# Single mutations in a minibinder against molybdopterin converting factor subunit 1

The starting design was a 92-residue minibinder that laid two strands and a helix against bacterial molybdopterin converting factor subunit 1. No binding was measured, and every structure and outcome described here was computed.

Target sequence: MKTVTIRYFAVLRERRGLAVEQKTTSCETVRELVDTLIAEHRLGLPSALIRVAIDHEFVDPADPLQEGSELVLIPPVAGG

Starting binder sequence: QLGKKYEPSGNYAEAFEYGFFIIAYNVDTRSLEFFLKKTGNFVKEIPVPKSGEIDPELEKNLKEFAKENGFDFEDFKFFMRIMLKLVKKALQ

Predicted complex (target, then binder):
């Protein structure tokens, strides 16, 4: 079990209904966590369209989830 | 700037959404450009210092923009700090 912080922006924040939360999870990878959040909170975007940043770097969805990390979820920009 | 629209193909290091805006970092002008998300229409340009950090002048301009649009400034500043860090990494 790992405890992580999840920060939402844009449409993800709107659909989740809050800006930031902590979650204790058994997910092993970033992708598993994002897929879980999409399903639990009905975020309405596939995980492939959501960028995740940790410590100012975009991470690979296959990267292992680390205890105490803060994941910033960034949805795509709508074109003009 | 009047009539300008957000063009994803433009010379932007990064672009993100916040509130009703698209915020894009223009590499040519070293500035943040703000566009309305619904229309793509240009709203405002805020210069970024050469350091890429939020100095007092940038903070003042971001605070004024937040006030004009009803944003919580601390939330907006946190977002902008992340955006600028990602811009800096993208330009390396």
């Amino acid at each position: 079990m790992k405890t992580v912080t999840i920060r939402y922006f844009a449409v993800l924040r709107e659909r989740r209904g809050l800006a930031v939360e902590q979650k204790t999870t058994s997910c092993e990878t970033v992708r598993e966590l994002v897929d879980t959040l999409i399903a639990e909170h009905r975020l309405g975007l596939p995980s492939a369209l959501i960028r995740v940043a940790i410590d100012h770097e975009f991470v690979d969805p296959a990267d292992p989830l680390q205890e105490g990390s803060e994941l910033v979820l960034i949805p795509p920009v709508a074109g003009g | 700037q009047l009539g300008k629209k957000y063009e994803p193909s433009g010379n932007y290091a990064e672009a993100f959404e916040y509130g009703f805006f698209i915020i894009a970092y223009n590499v040519d002008t070293r500035s943040l450009e703000f566009f309305l998300k619904k229309t793509g229409n240009f709203v405002k340009e805020i210069p970024v210092p050469k350091s890429g950090e939020i100095d007092p002048e940038l903070e003042k301009n971001l605070k004024e923009f937040a006030k004009e649009n009803g944003f919580d400034f601390e939330d907006f500043k946190f977002f902008m700090r992340i955006m600028l860090k990602l811009v800096k990494k993208a330009l390396q």

On the binder's first strand, E14 formed a salt bridge with target R51, F16 lay against target I74, and Y18 met target F9. Binder E17 rested on target V77 and hydrogen-bonded to the backbone of A78 in the same loop, while I22 reached V77 from the binder's second strand.

Along the binder's second helix, D75 paired with target R13, F78 covered target R7 and F9, and F79 also leaned on F9. Farther on, binder I82, K85 and L86 met target V72, H56 and F58, respectively.

Each candidate carried one mutation and was compared with the parent sequence, meaning the best design up to that point.

## I22V

The first candidate shortened binder I22, the second-strand residue resting on target V77, to valine. This was predicted to destabilize the complex greatly, and no reliable binding pose emerged. Valine keeps the branched, nonpolar character of isoleucine but has one carbon fewer, so that extra reach may have been needed to support the target loop.

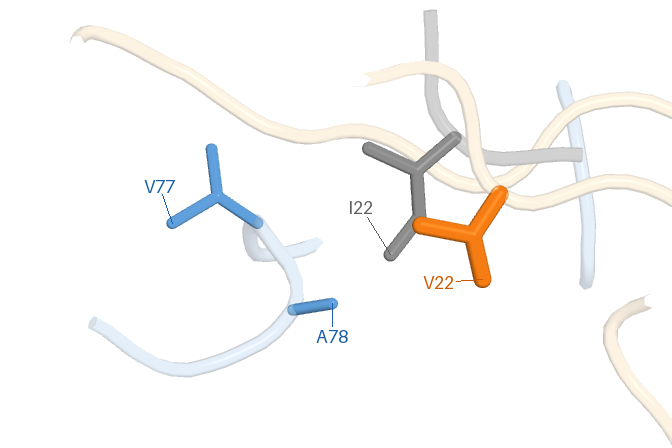
I22V is shown beside target V77 and A78, with the old side chain in gray, the new one in orange and target residues in blue. The close-ups each come from a single predicted structure, whose polar contacts are dashed; the description keeps to bonds found in a majority of the models.

## E17V

Binder E17, which touched target V77 and hydrogen-bonded to the A78 backbone, was replaced with valine. A large destabilization was predicted, and the binder could not be placed with confidence. A branched, nonpolar side chain probably suited the exposed backbone groups of this loop poorly.

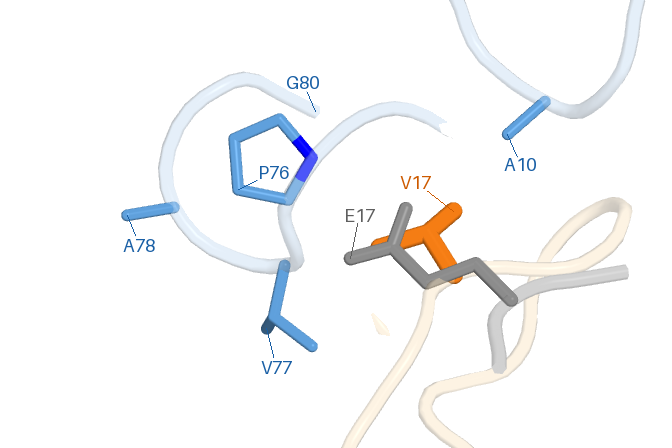
E17V appears with target A10, P76, V77, A78 and G80.

## A15I

On the binder's first strand, A15 only grazed target V77. Enlarging it to isoleucine was predicted to destabilize the complex severely. No dependable pose remained to show why, although the position may have had too little room for a bulky side chain.

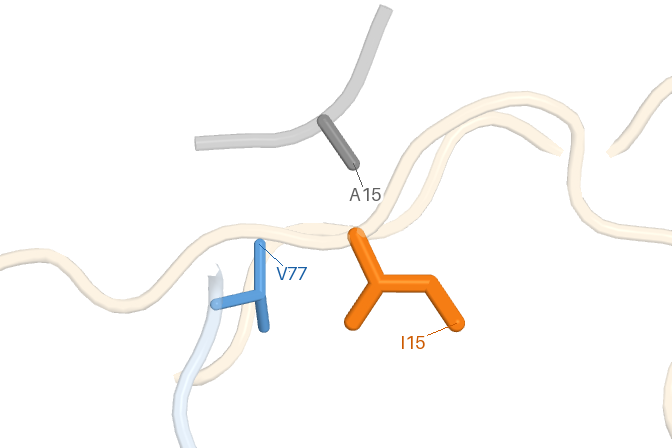
A15I is drawn next to target V77.

## F16V

Valine next replaced binder F16, whose ring lay on target I74. The mutation was predicted to destabilize the complex. V16 merely brushed target I74 and V77, suggesting that it was too short to cover this nonpolar patch. Elsewhere, binder K37 gained a salt bridge to the target's E14, and binder R81 and I82 reached target H56, but these additions did not make up the difference.

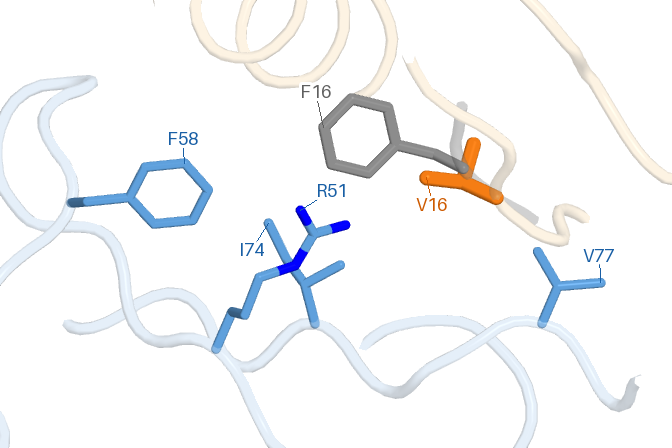
F16V is shown among target R51, F58, I74 and V77.

## E14M

The binder's own E14, the first-strand partner of target R51, became methionine. The prediction was a strongly destabilized complex with no trustworthy pose. Methionine is about as long as glutamate but uncharged, so the missing salt bridge was the likely cause.

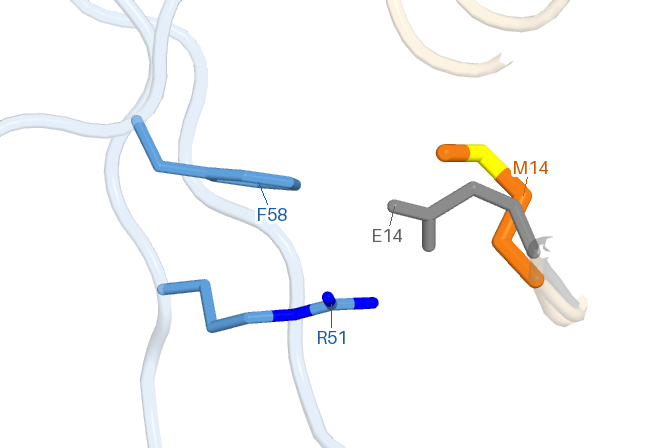
The E14M variant is laid onto the earlier design's pose, near target R51 and F58.

## F16L

With the starting design still the parent sequence, binder F16, which sat over target I74, was changed to leucine. This candidate was predicted to stabilize the complex greatly and became the parent sequence. L16 kept the I74 contact, so a new partner did not explain the gain. Leucine plausibly reached farther than valine while fitting more easily than a rigid aromatic ring.

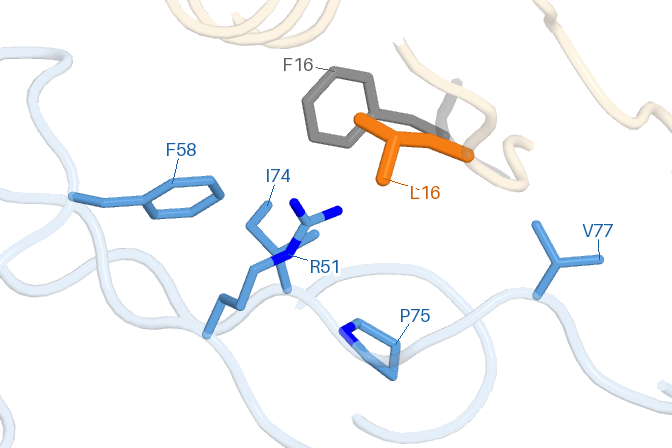
F16L appears with target R51, F58, I74, P75 and V77.

## E17D

Aspartate shortened binder E17 where it met target V77 and the backbone of A78. Predicted stability was essentially unchanged, and the parent sequence kept its glutamate. D17 preserved both interactions, while binder F79 gained contact with target I74. Taken with the valine result, this suggested that an acidic or polar group mattered more here than exact length.

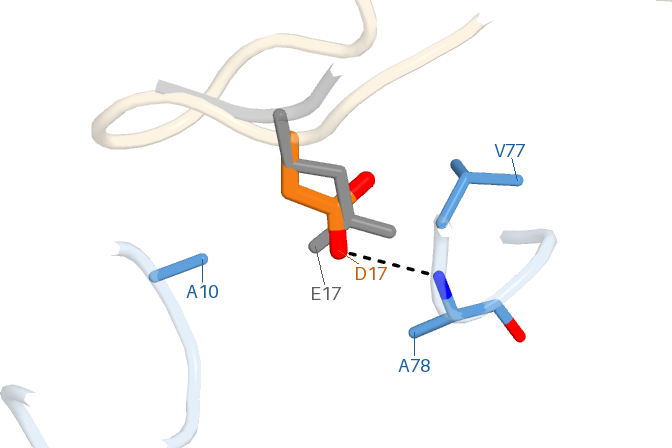
E17D is drawn with target A10, V77 and A78.

## Y18F

Binder Y18 lay against target F9 from the first strand, and mutation to phenylalanine removed only its hydroxyl group. The complex was predicted to be much less stable. F18 still met F9, so the interface contacts left the result unexplained. The hydroxyl may have helped to position the ring or suited a partly solvent-exposed site.

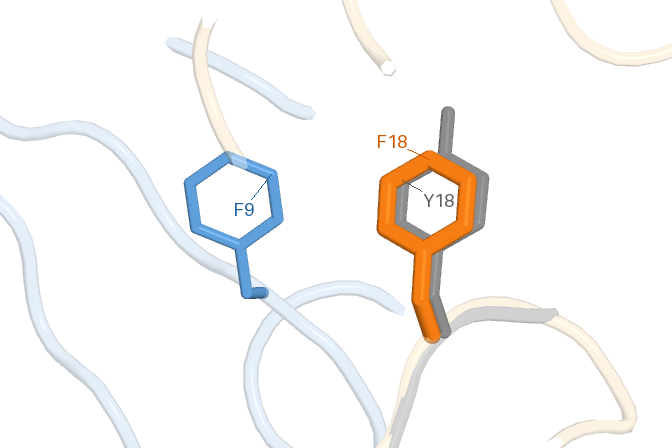
Y18F is shown facing target F9.

## I82L

In the binder's second helix, I82 contacted target V72 and was exchanged for its isomer, leucine. A large stabilization was predicted, and the mutation joined F16L in the parent sequence. L82 touched target A53, H56 and F58 as well as V72. Binder F79 also reached target I74, and binder K85 hydrogen-bonded to the backbone of target H56. Moving the side-chain branch one carbon outward probably filled this largely nonpolar site better, and leucine generally suits a helix better than isoleucine does.

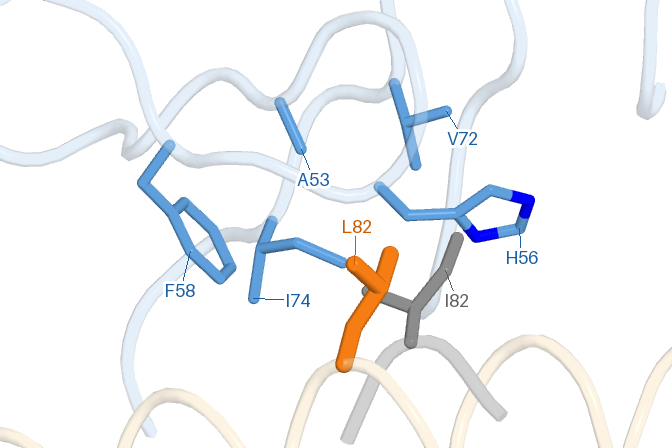
I82L sits among target A53, H56, F58, V72 and I74.

## K37H

K37, in a binder loop, formed a salt bridge with E14 on a target helix. Substituting histidine was predicted to destabilize the complex substantially. H37 lost the bridge and made only glancing contact with target V77 and A78. Being shorter and mostly uncharged at neutral pH, histidine presumably could not replace lysine's attraction to the carboxylate.

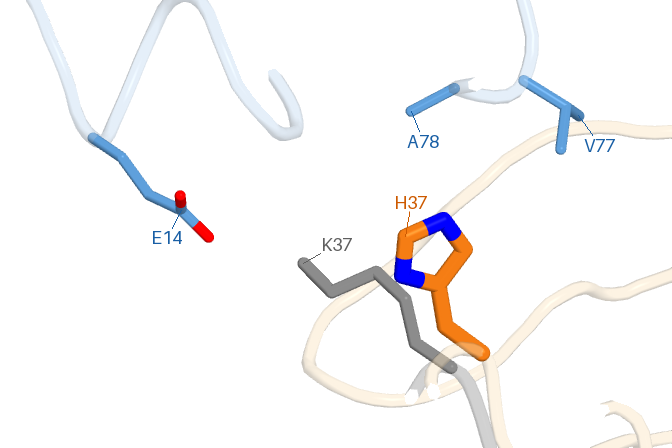
K37H appears with target E14, V77 and A78.

## L86Q

Glutamine was placed at binder position 86, where leucine had extended from the second helix onto target R51 and F58. This was predicted to destabilize the complex greatly. Q86 retained only F58, and the binder shifted. Binder D75 gained contact with target F9, and binder K85 with target D55 and E57, but binder E14, L16 and E17 lost their respective contacts with target R51, I74 and V77. A polar amide on this nonpolar surface may have unsettled the whole arrangement.

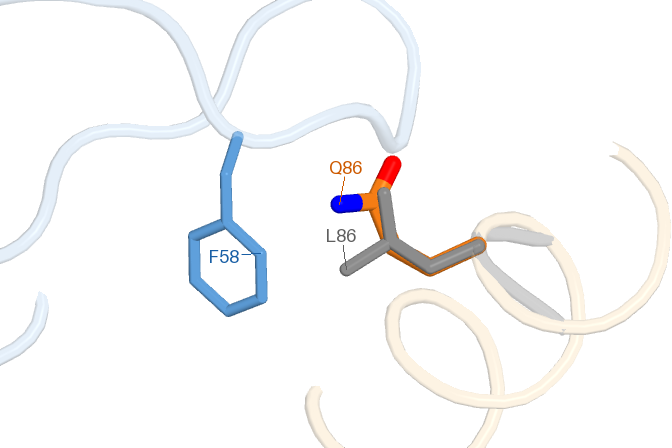
L86Q is shown at target F58, with the old binder laid onto the new pose.

## E14A

Binder E14, still paired with target R51, was trimmed to alanine. The candidate was predicted to form a far less stable complex. A14 had no lasting target contact, binder F79 left target I74, and binder K85 lost its hydrogen bond to the target H56 backbone. Because both a long and a short neutral replacement fared badly, the negative charge appeared to be the important property.

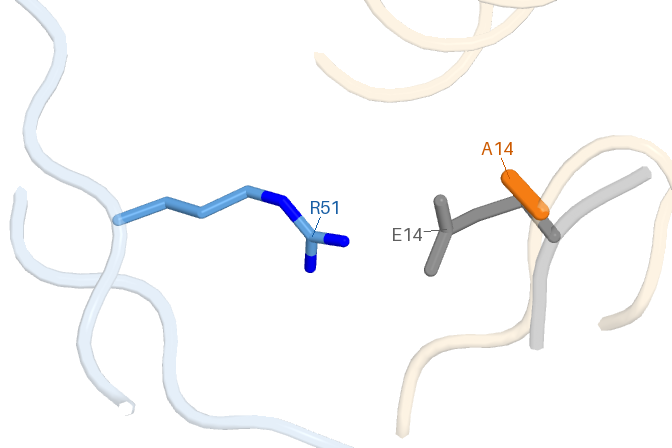
E14A is drawn opposite target R51.

## L16F

This candidate restored phenylalanine at binder position 16, where leucine rested on target I74, now with L82 present. A large destabilization was predicted, so leucine stayed. The ring still touched I74, but binder F79 lost that same target residue and binder R81 moved off target H56. The larger side chain may have kept the helix from settling, consistent with the earlier preference for leucine.

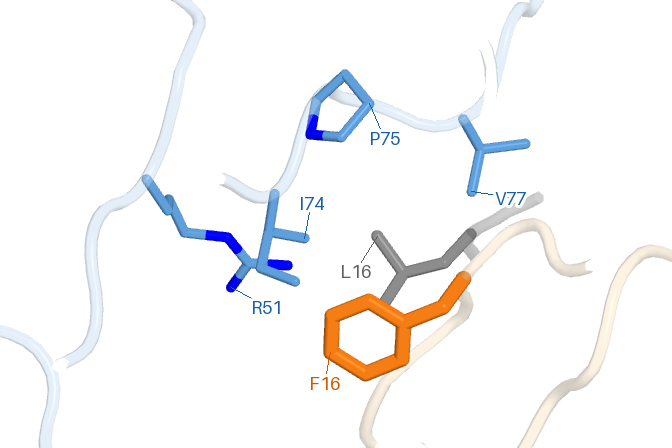
L16F appears with target R51, I74, P75 and V77.

## F78L

Binder F78, on the second helix, lay across target R7, F9, H56 and V72. Its replacement with leucine was predicted to stabilize the complex and was carried into the parent sequence. L78 only skimmed R7, H56 and V72. Meanwhile, binder D75 gained contact with target F9, and binder R81 hydrogen-bonded to target H56 as binder K85 lost its bond to that residue's backbone. Since direct contact at position 78 diminished, the benefit may have come from giving neighboring residues room.

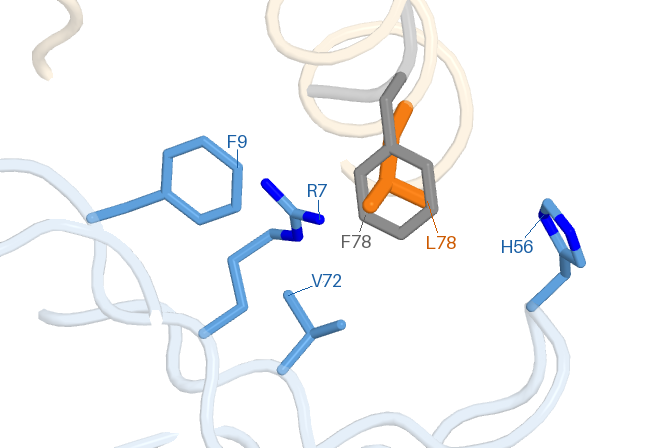
F78L is shown with target R7, F9, H56 and V72.

## L86I

Isoleucine took the place of binder L86 against target R51 and F58. The mutation was predicted neither to stabilize nor to destabilize the complex appreciably, and it was not kept. I86 held both contacts, and binder L82 additionally reached target I74. The contrast with glutamine suggested that this position needed nonpolar bulk but tolerated different branching.

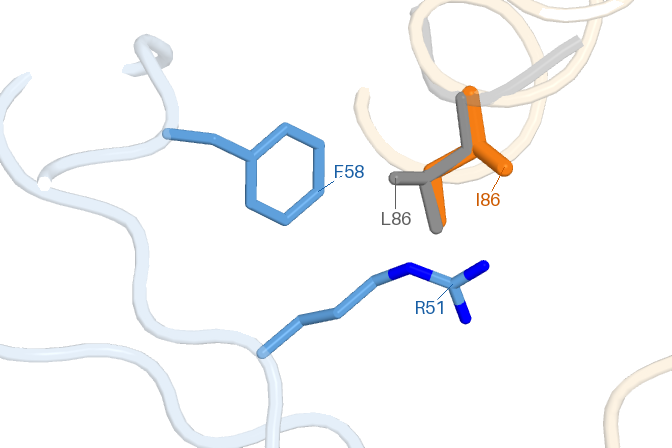
L86I is drawn beside target R51 and F58.

## D75M

In the parent sequence, binder D75 formed salt bridges from the second helix to target R7 and R13 and also touched target F9. Methionine here was predicted to destabilize the complex strongly. M75 simply lay against R7, with both bridges and the F9 contact gone. A neutral side chain was probably a poor match for two positively charged neighbors.

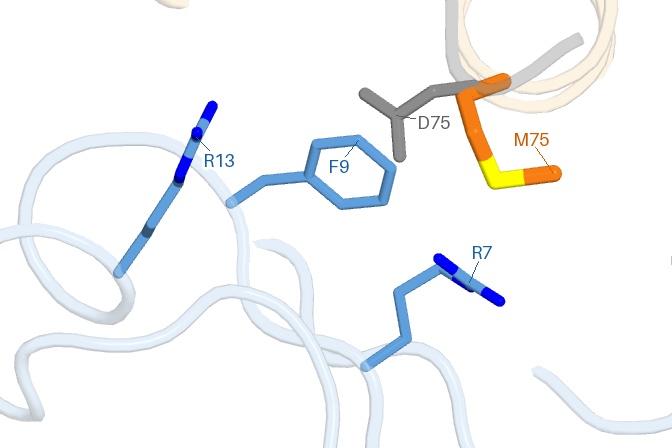
D75M appears with target R7, F9 and R13.

## R81K

Binder R81, a second-helix residue that both rested on and hydrogen-bonded to target H56, was mutated to lysine. The predicted stability of the complex hardly moved, and arginine was retained. K81 stayed against H56 without the hydrogen bond, implying that this bond contributed little.

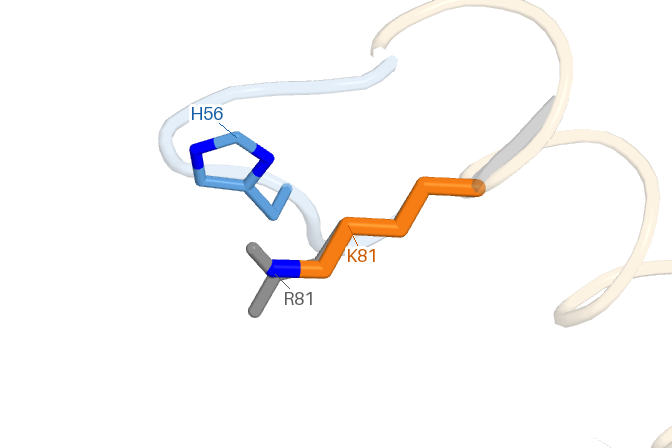
R81K is shown next to target H56.

## D75Y

Tyrosine replaced binder D75, the salt-bridge partner of target R7 and R13 and a neighbor of target F9. This mutation was predicted to destabilize the complex and was not kept. Y75 lay against target R7, F9 and A19 and hydrogen-bonded to the backbones of target Y8 and A19. However, the salt bridges disappeared, as did the hydrogen bond from binder R81 to target H56. The new contacts may have partly offset the lost charge, which would explain a smaller penalty than methionine incurred.

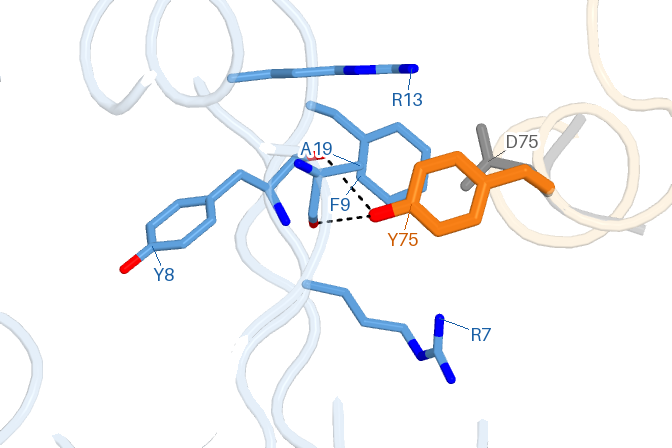
D75Y is drawn among target R7, Y8, F9, R13 and A19.

## The design carrying F16L, I82L and F78L

The best design in the series combined three mutations to leucine and was predicted to form a far more stable complex than the starting design, with a confidently modelled interface.

Final binder sequence: QLGKKYEPSGNYAEALEYGFFIIAYNVDTRSLEFFLKKTGNFVKEIPVPKSGEIDPELEKNLKEFAKENGFDFEDFKLFMRLMLKLVKKALQ

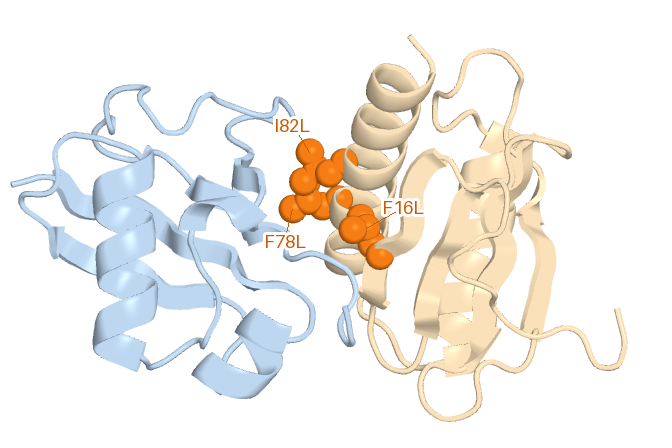
The whole final complex is shown with the target in pale blue, the binder in pale orange and the side chains changed by F16L, F78L and I82L as orange spheres.

## What the predictions favored

At the center of the interface, the predictions favored medium-sized aliphatic side chains: binder L16 on target I74, binder L82 among target A53, H56, F58 and V72, and leucine or isoleucine at binder position 86 against target R51 and F58. Leucine was also preferred to phenylalanine at binder position 78, despite touching less. Binder Y18 and F79 supplied aromatic contacts to target F9, although F79 was never varied.

Around this center, the predictions favored complementary charges, with binder D75 facing target R7 and R13 and binder K37 facing target E14. Glutamate was also preferred at binder position 14, although its bridge to target R51 was not among the final design's main contacts. Either acidic residue served at binder position 17 beside target V77 and A78, and either arginine or lysine served at binder position 81 beside target H56.

The binder changes to avoid, according to these predictions, were neutral replacements at positions 14, 17, 37 and 75, a polar glutamine at 86, and valine or phenylalanine at 16. Enlarging A15, shortening I22 and removing the Y18 hydroxyl were also strongly disfavored.